# Fitting a nanobody to a helix and two loops of FliL

How does a binder grip a surface where small nonpolar side chains sit beside long, charged ones? This site on FliL, a flagellar protein from Nitrincola, combines a helix bearing isoleucine, arginine and glutamate with two loops rich in alanine and glycine. A binder has to cover the greasy parts while accommodating polar groups that are costly to strip of water.

The target sequence, possibly a single domain: MKLRLLLGLALILCVGQAQAQEYPGYVELKPFTTNFGQVQSGPLRFVKAEVTLQVAENGSRLDVDKHLPHIRNELVFLFLEQGERDLSTIESQSLLAQKALNSVQRLLIEETGAPQISDLFFTSLVAQ

The starting nanobody: EVQLVESGGGLVQAGGSLRLSCVASGIDVSIYFLAWYRQPPGNERDWVATIGPGITRSADSVKGRFTVSRDNAKNTLYLQMNSLEPEDTATYYCWDFNSDIWGQGTLVTVSS

In silico complex, binder last:
């Protein structure tokens, strides 16, 4: 039985804890810092990322949790392809979130046969 | 109500080709994730290929030989199977991720 909170918001409100519900839920990656851009001569550049995954209505929270290390690695590789402009505006971060969503869905399809998630959010994305 | 109906299975010699169809009703194949799975005789169901908005993926065992596609006008999912091997013998199922609905399956037998 899938746990459903009423509740993209209600996961935040903990309402589902009182009763089992078919709620897709959210999964937060542990915050991480990584390089971005090509690692060349000169100073290293870093981004601190906080990422939230939205489990799809018929997605498996368990399958998402099992693959969190692979998902993090996928995001690290994605950040290596980004320059400063790709991280600097709300518009560029939204485009990057869409690229990240697609990359994670492809990974989860290959590993589990299904996309498992419906959305990906950068709840914080700060370049140094 | 979501219904999925597979067709196109049959007997084919190794090295041959076959195209499976999955006609969907109650969903719009252009916007959902749909998949092919197969169940070899006496074995568990194995993932074959998945298609979704802007995404296709196939299992390593069929990559390069099988292609998943869809025809939005006919609301139909396809599996083009080339270079068939006896190990591809299975009942092939269409599956809709959102509704968790399976078709009844179509049998593919690949002879040596």
């Amino acid at each position: 039985m899938k746990l459903r909170l009423l509740l993209g918001l209600a996961l935040i409100l903990c309402v589902g804890q009182a009763q089992a519900q078919e709620y897709p839920g959210y999964v937060e990656l542990k915050p991480f810092t990584t390089n971005f851009g090509q690692v060349q001569s000169g100073p290293l550049r870093f981004v601190k990322a906080e990422v939230t995954l939205q489990v799809a209505e018929n997605g498996s929270r368990l399958d998402v949790d099992k693959h969190l290390p692979h998902i993090r690695n996928e995001l690290v590789f994605l950040f290596l392809e980004q320059g400063e402009r790709d991280l600097s505006t709300i518009e560029s971060q939204s485009l990057l979130a869409q690229k990240a969503l697609n990359s994670v869905q492809r990974l989860l399809i290959e590993e589990t046969g299904a996309p498992q998630i419906s959305d990906l959010f950068f709840t914080s994305l700060v370049a140094q | 109500e979501v219904q999925l109906v597979e067709s196109g299975g049959g007997l084919v010699q190794a090295g041959g080709s076959l195209r499976l169809s999955c006609v969907a009703s109650g969903i719009d194949v252009s916007i959902y994730f749909l998949a092919w799975y197969r169940q070899p005789p006496g074995n568990e169901r194995d993932w074959v290929a998945t298609i979704g908005p802007g995404i296709t993926r196939s299992a390593d065992s069929v990559k390069g030989r099988f292609t998943v596609s869809r025809d939005n006008a006919k609301n139909t999912l396809y599996l083009q199977m080339n270079s068939l091997e006896p190990e591809d013998t299975a009942t092939y199922y269409c599956w809709d991720f959102n509704s968790d609905i399976w078709g009844q399956g179509t049998l593919v037998t690949v002879s040596s």

All structures and outcomes here are computed predictions for the interface, not measurements. Numbering runs sequentially along each chain and follows no antibody scheme.

At the start, the binder's Phe33, Trp47, Thr50 and Arg57 surround the target's Ile109, while binder Trp95 and Phe97 rest against the loops. Each variant is compared with the parent, the best design so far.

## F33I and I55L

Together, F33I and I55L are predicted to impair binding severely. In the parent, Phe33 of CDR1 covers the target's Ile109 and Pro115, and Ile55 of CDR2 lies against its Gln105 and Arg106. The variant has no reliable pose. Both replacements are hydrophobic, suggesting that shape matters at one position or both.

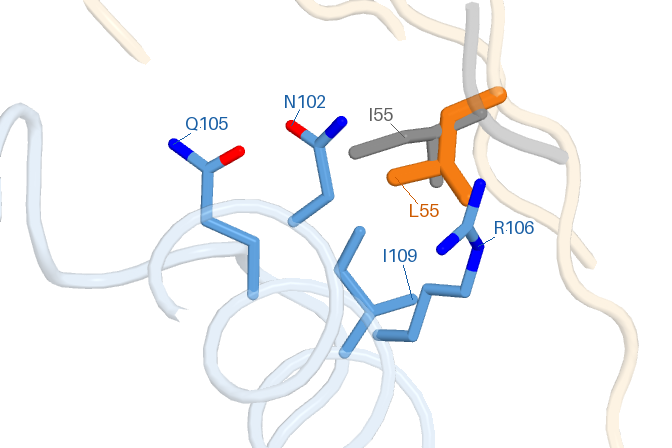
I55L overlaid on the parent's pose near target Gln105, Arg106 and Ile109, with the old side chain gray, the new one orange and target residues blue. Throughout, dashed lines are the polar contacts of just the one model drawn; only those that persist from model to model count as bonds in the text.

## T50S and F97Y

The modelled interface deteriorates sharply with T50S and F97Y. Thr50 in CDR2 touches the target's Ile109 and hydrogen-bonds to its Gly113 backbone, while Phe97 in CDR3 bridges target Ala56, Asn58, Gly59, Ala114 and Pro115. No dependable placement remains. Serine gives up a methyl group and tyrosine brings a hydroxyl to a largely nonpolar patch, so either could be responsible.

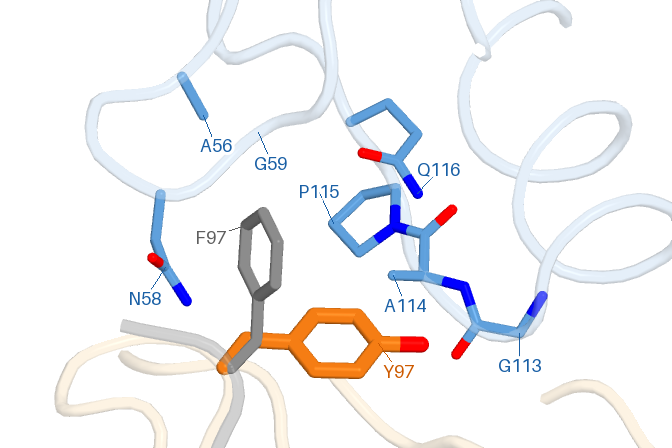
F97Y overlaid on the parent's pose among target Ala56, Asn58, Ala114 and Pro115.

## L34M and D100E

L34M with D100E is computed to be highly unfavorable. The binder's Leu34, in CDR1, has no lasting target contact, and Asp100, in CDR3, only grazes the target's Asn58. These sparse contacts do not explain why the pose becomes uncertain.

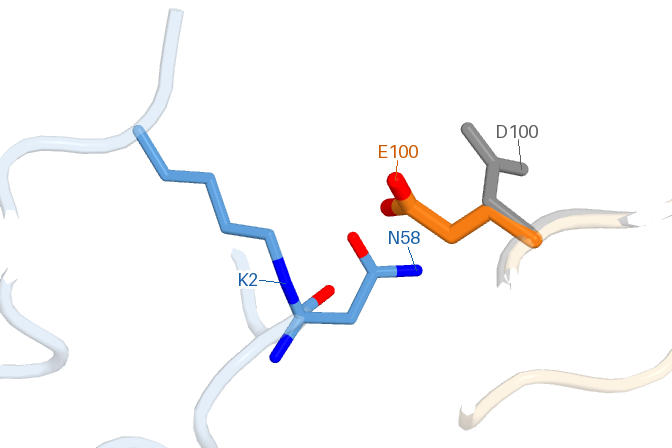
D100E overlaid on the parent's pose near target Lys2 and Asn58.

## I55F, N98Y and D100E

Combining I55F, N98Y and D100E is expected to hurt badly. One ring replaces the compact Ile55 against the target helix, and another replaces CDR3's Asn98, which, like Asp100, brushes target Asn58. Crowding is plausible, but without a trustworthy pose it remains a guess.

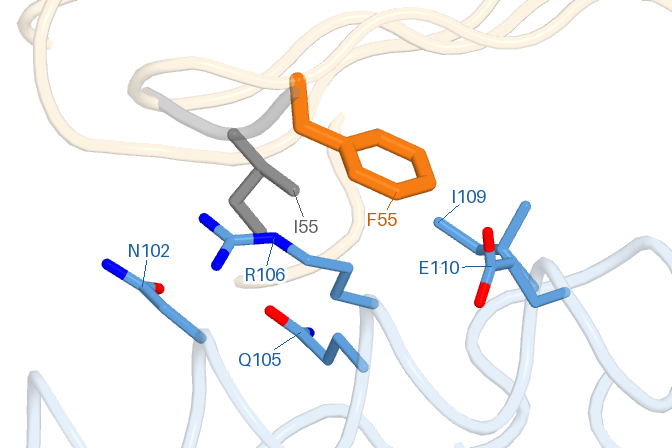
I55F beside target Gln105, Arg106 and Ile109.

## S58E, N98D and D100I

The trio S58E, N98D and D100I is predicted to be strongly deleterious, and the model cannot place the binder with confidence. The binder's Ser58, in CDR2, has no regular contact, and the other two positions just reach the target's Asn58. The edits redistribute negative charge around the rim, but the contacts identify no culprit.

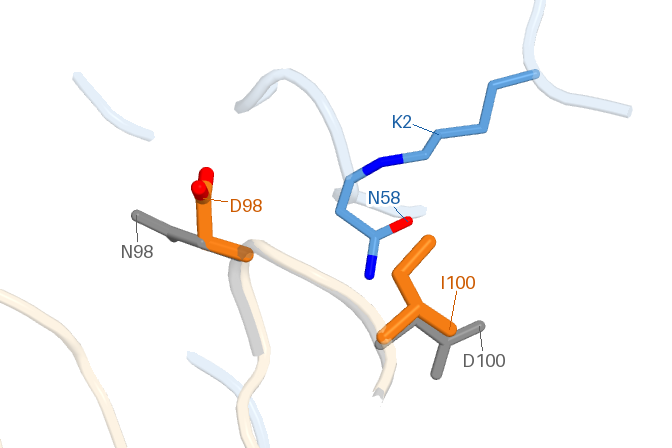
D100I and N98D overlaid on the parent's pose near target Lys2 and Asn58.

## I55F and N98H

I55F paired with N98H is computed to be very unfavorable. Again a ring replaces the isoleucine lying on target Gln105 and Arg106, and again no convincing pose emerges. Suspicion falls on Phe55, although both variants carrying it also enlarge binder residue 98.

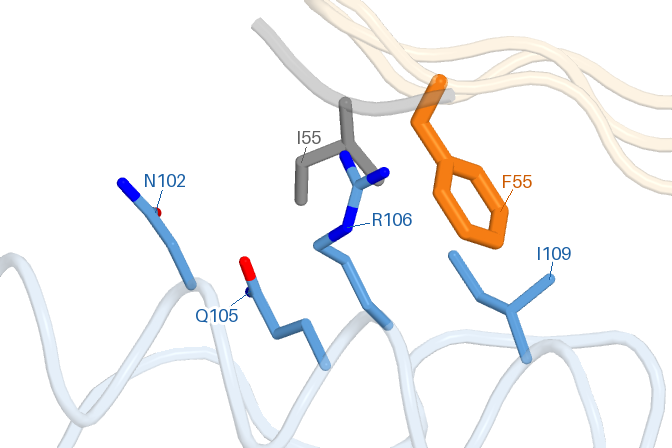
I55F near target Asn102, Gln105, Arg106 and Ile109.

## T50E and F97E

T50E and F97E are predicted to weaken binding greatly, leaving the pose unresolved. They put carboxylates where the parent covers the target's Ile109, Ala114 and Pro115. Burying charge against nonpolar groups is expensive, which is a likely reason.

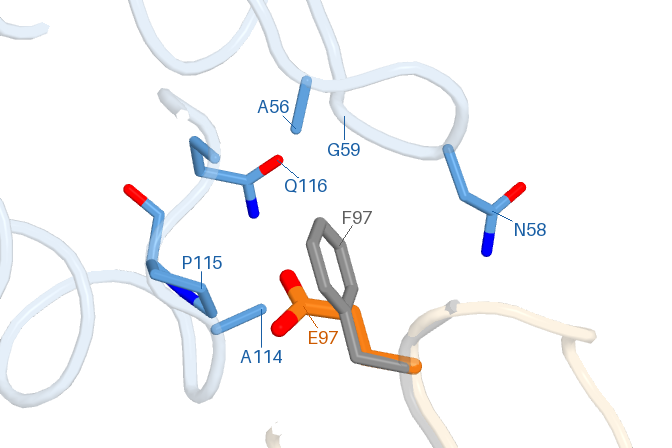
F97E overlaid on the parent's pose near target Ala56, Ala114 and Pro115.

## F97Q and D100G

With F97Q and D100G, the modelled interface deteriorates drastically. A flexible amide replaces the ring spanning both target loops, and glycine removes the side chain grazing target Asn58. Lost packing or a looser CDR3 could account for the absence of a settled pose.

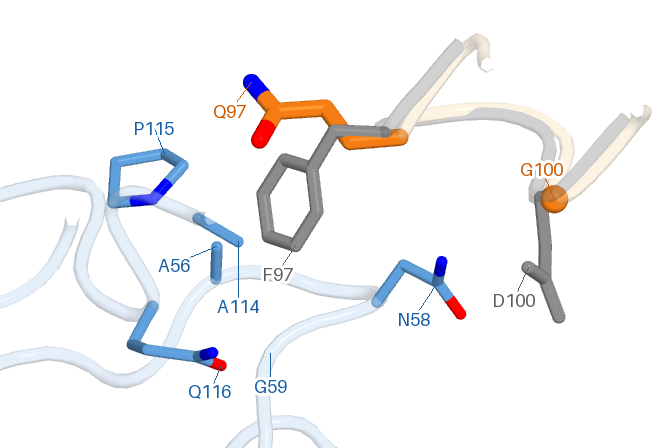
F97Q and D100G overlaid on the parent's pose near target Asn58, Ala114 and Pro115.

## I31G and G54D

I31G and G54D are predicted to improve binding, and this variant becomes the parent. Position 31 in CDR1 has no persistent contact before or after. In CDR2, Gly54 skims the target's Arg106, while Asp54 keeps no steady contact here. Neighboring Ile55, however, now also reaches target Ile109. The benefit may come from a subtle loop adjustment, though it cannot be assigned to either edit.

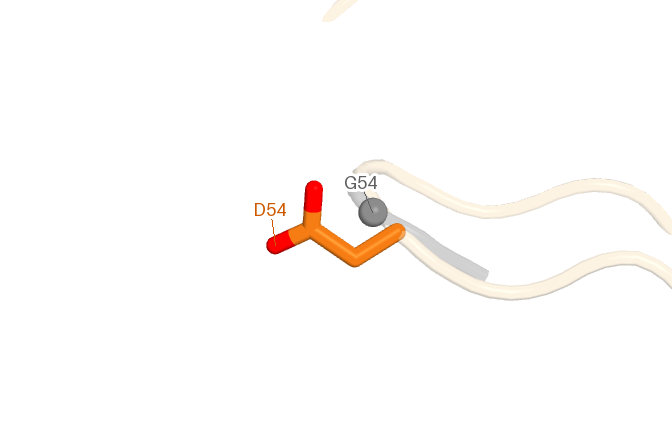
G54D, with no target residue close enough to be drawn.

## I55L, F97L and D100N

I55L, F97L and D100N are expected to hurt considerably. The parent's Ile55 lies across target Gln105, Arg106 and Ile109, Phe97 spans the loops, and Asp100 brushes target Asn58. The variant cannot be placed reliably. Leucine preserves hydrophobicity, but may not reproduce either isoleucine's branching or phenylalanine's flat face.

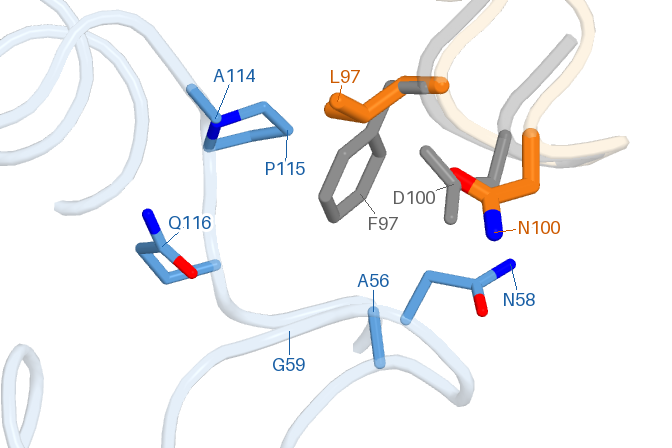
F97L and D100N overlaid on the parent's pose near target Asn58, Ala114 and Pro115.

## Y32H and S99T

The modelled interface improves with Y32H and S99T, and both are carried forward. Neither tyrosine nor histidine at CDR1 position 32 holds a target contact, and Thr99 in CDR3 touches target Asn58 as lightly as serine does. These contacts leave the gain unexplained. In the new parent, binder Phe97 and Asn98 both form backbone hydrogen bonds with target Asn58.

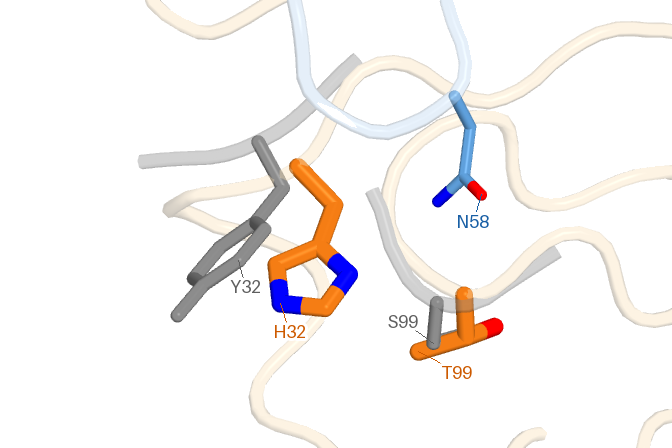
S99T and Y32H, with target Asn58.

## T50E and F97L

T50E with F97L is predicted to be severely deleterious. A charge replaces Thr50 beside the target's Ile109 and Gly113, and a smaller side chain replaces the ring bridging its loops. No credible pose survives. Each edit has already appeared in another poorly performing combination, so both remain suspect.

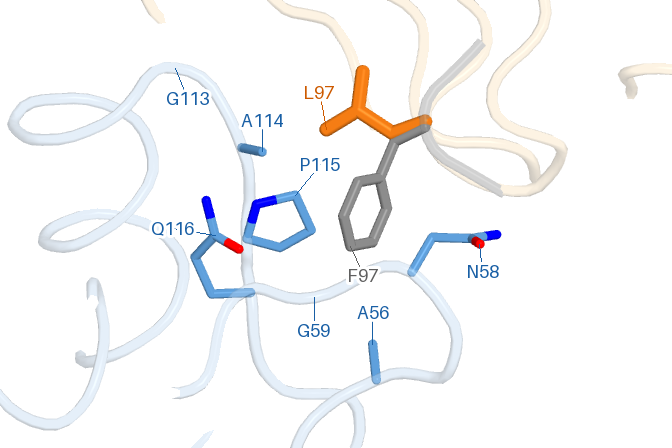
F97L overlaid on the parent's pose near target Ala56, Gly113, Ala114 and Pro115.

## N98D and T99S

N98D and T99S are computed to be roughly neutral, so the parent stays. Asp98 keeps the backbone hydrogen bond with target Asn58, and Ser99 still just grazes that residue. A backbone interaction can plausibly survive such a similar side chain. This also suggests that N98D alone does not explain the earlier loss with S58E and D100I.

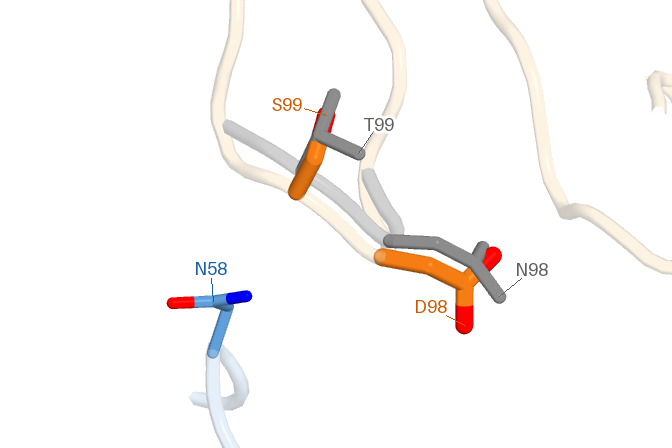
N98D and T99S beside target Asn58.

## D54G and D100F

D54G and D100F are predicted to impair binding heavily, and the pose becomes uncertain. The parent's Asp54 lightly touches target Asn102 and Arg106, and Asp100 skims target Asn58. Since the starting design accommodates Gly54, the bulky ring at a polar edge is the likelier problem, though it is not tested alone.

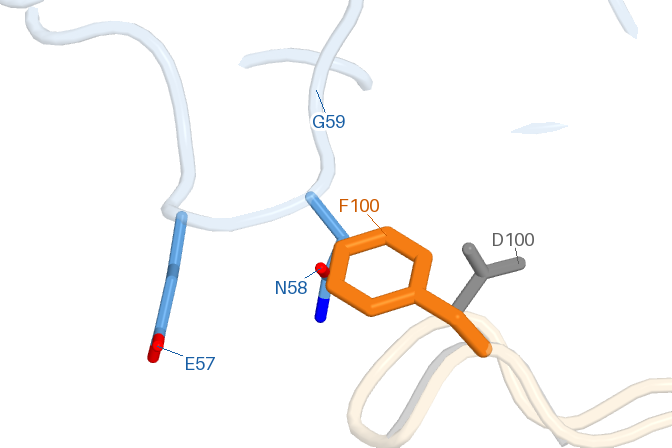
D100F overlaid on the parent's pose near target Glu57, Asn58 and Gly59.

## F33V, R57Q and F97Q

F33V, R57Q and F97Q are computed to be deeply unfavorable. They remove both rings flanking the target's Pro115, along with the salt bridge from binder Arg57 in CDR2 to target Glu110. With so much changed and no firm pose, the losses cannot be separated.

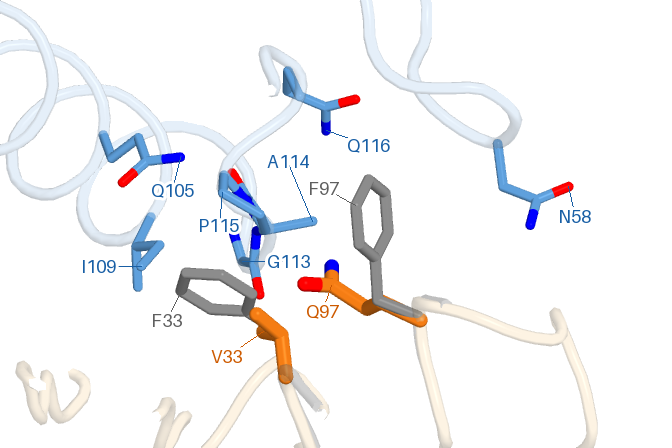
F97Q and F33V overlaid on the parent's pose near target Asn58, Ile109 and Pro115.

## I55Q and F97D

Introducing I55Q and F97D is expected to hurt substantially. Polar groups replace the hydrocarbon lying on the target's Ile109 and on its Ala114 and Pro115. The binder no longer has a well-defined position, consistent with losing nonpolar cover on both sides of the site.

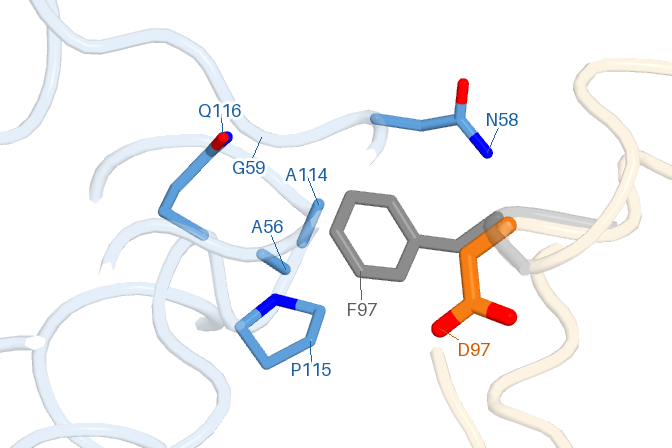
F97D overlaid on the parent's pose near target Ala56, Asn58, Ala114 and Pro115.

## V29I and R57L

V29I with R57L is predicted to be beneficial, giving a new parent. Position 29 in CDR1 has no steady contact with either side chain. Binder Arg57 pairs with target Glu110 but also sits near the like-charged Arg106. Leucine gives up the salt bridge and removes that repulsion while still lying against target Arg106 and Ile109, which may be a worthwhile trade. Meanwhile, the hydrogen bond to the target's Gly113 backbone passes from binder Thr50 to framework Tyr37. V29I could also contribute indirectly.

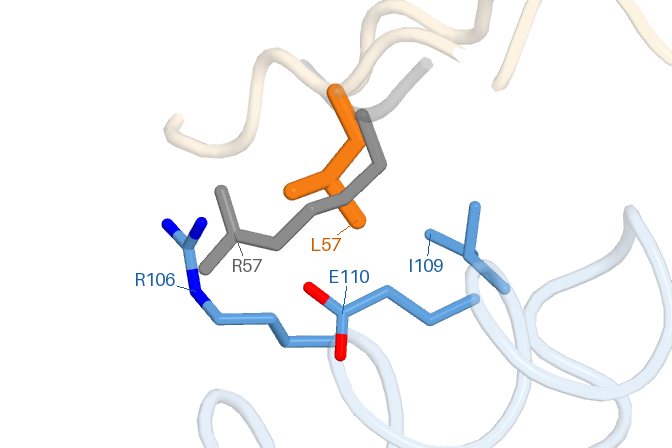
R57L beside target Arg106, Ile109 and Glu110.

## L34I and S58L

The predicted effect of L34I and S58L is negligible, and neither is kept. Neither binder position engages the target consistently before or after, so the swaps presumably bury nothing new at the interface.

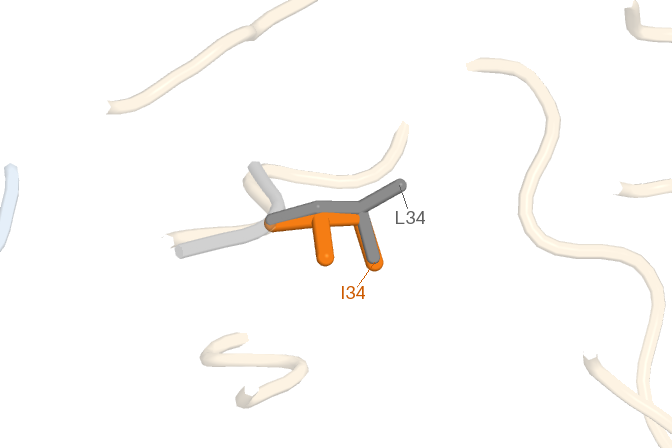
L34I, with no target residue near enough to be drawn.

## G52A, T56R and D100N

G52A, T56R and D100N are expected to help, and all three are kept. In CDR2, Ala52 has no steady contact, like the glycine before it, and Arg56 grazes target Arg106 as threonine does. By now Asp100 rests against target Asn58, and Asn100 does the same without the charge. Binder Ile55 loses its contact with target Gln105. The contacts offer no clear reason for the gain, but Asn100 is evidently tolerated here, which points to I55L or F97L in its earlier combination.

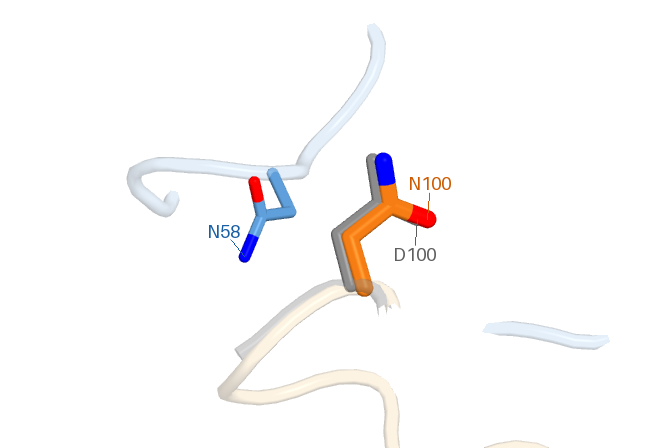
D100N beside target Asn58.

## What this target wants

The variant with G52A, T56R and D100N is the best design overall, with a confidently modelled interface and a large predicted improvement over the start. It also inherits V29I, I31G, Y32H, G54D, R57L and S99T.

Its sequence: EVQLVESGGGLVQAGGSLRLSCVASGIDISGHFLAWYRQPPGNERDWVATIAPDIRLSADSVKGRFTVSRDNAKNTLYLQMNSLEPEDTATYYCWDFNTNIWGQGTLVTVSS

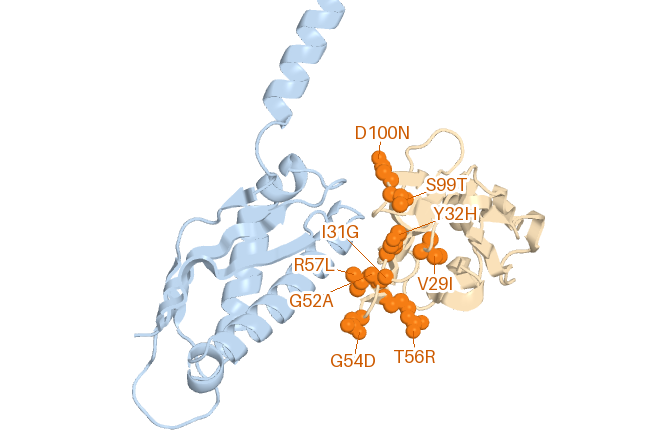
The final complex, with the target pale blue, the binder pale orange and side chains that differ from the start as orange spheres.

The predictions favor a nonpolar collar around the target's Ile109, formed by binder Phe33, Trp47, Thr50, Ile55 and Leu57. That means aromatic rings at 33 and 47, compact branched side chains at 50 and 55, and an uncharged, aliphatic one at 57, beside target Arg106. On the loops, they favor Trp95 against target Ala114 and Phe97 spanning from target Ala56 to Pro115.

Hydrogen bonds complete the modelled fit. Binder Tyr37 reaches the target's Gly113 backbone, while backbone hydrogen bonds link binder Asp54 to target Arg106, and binder Phe97 and Asn98 to target Asn58. Small polar side chains appear to suit binder positions 98 to 100.

The predictions argue against replacing Phe33, Thr50, Ile55 or Phe97, even conservatively, and against bulky groups at 98 or 100. Every such variant fares far worse, though always with other edits present. The computed gains come from combinations that keep this core and adjust the residues around it.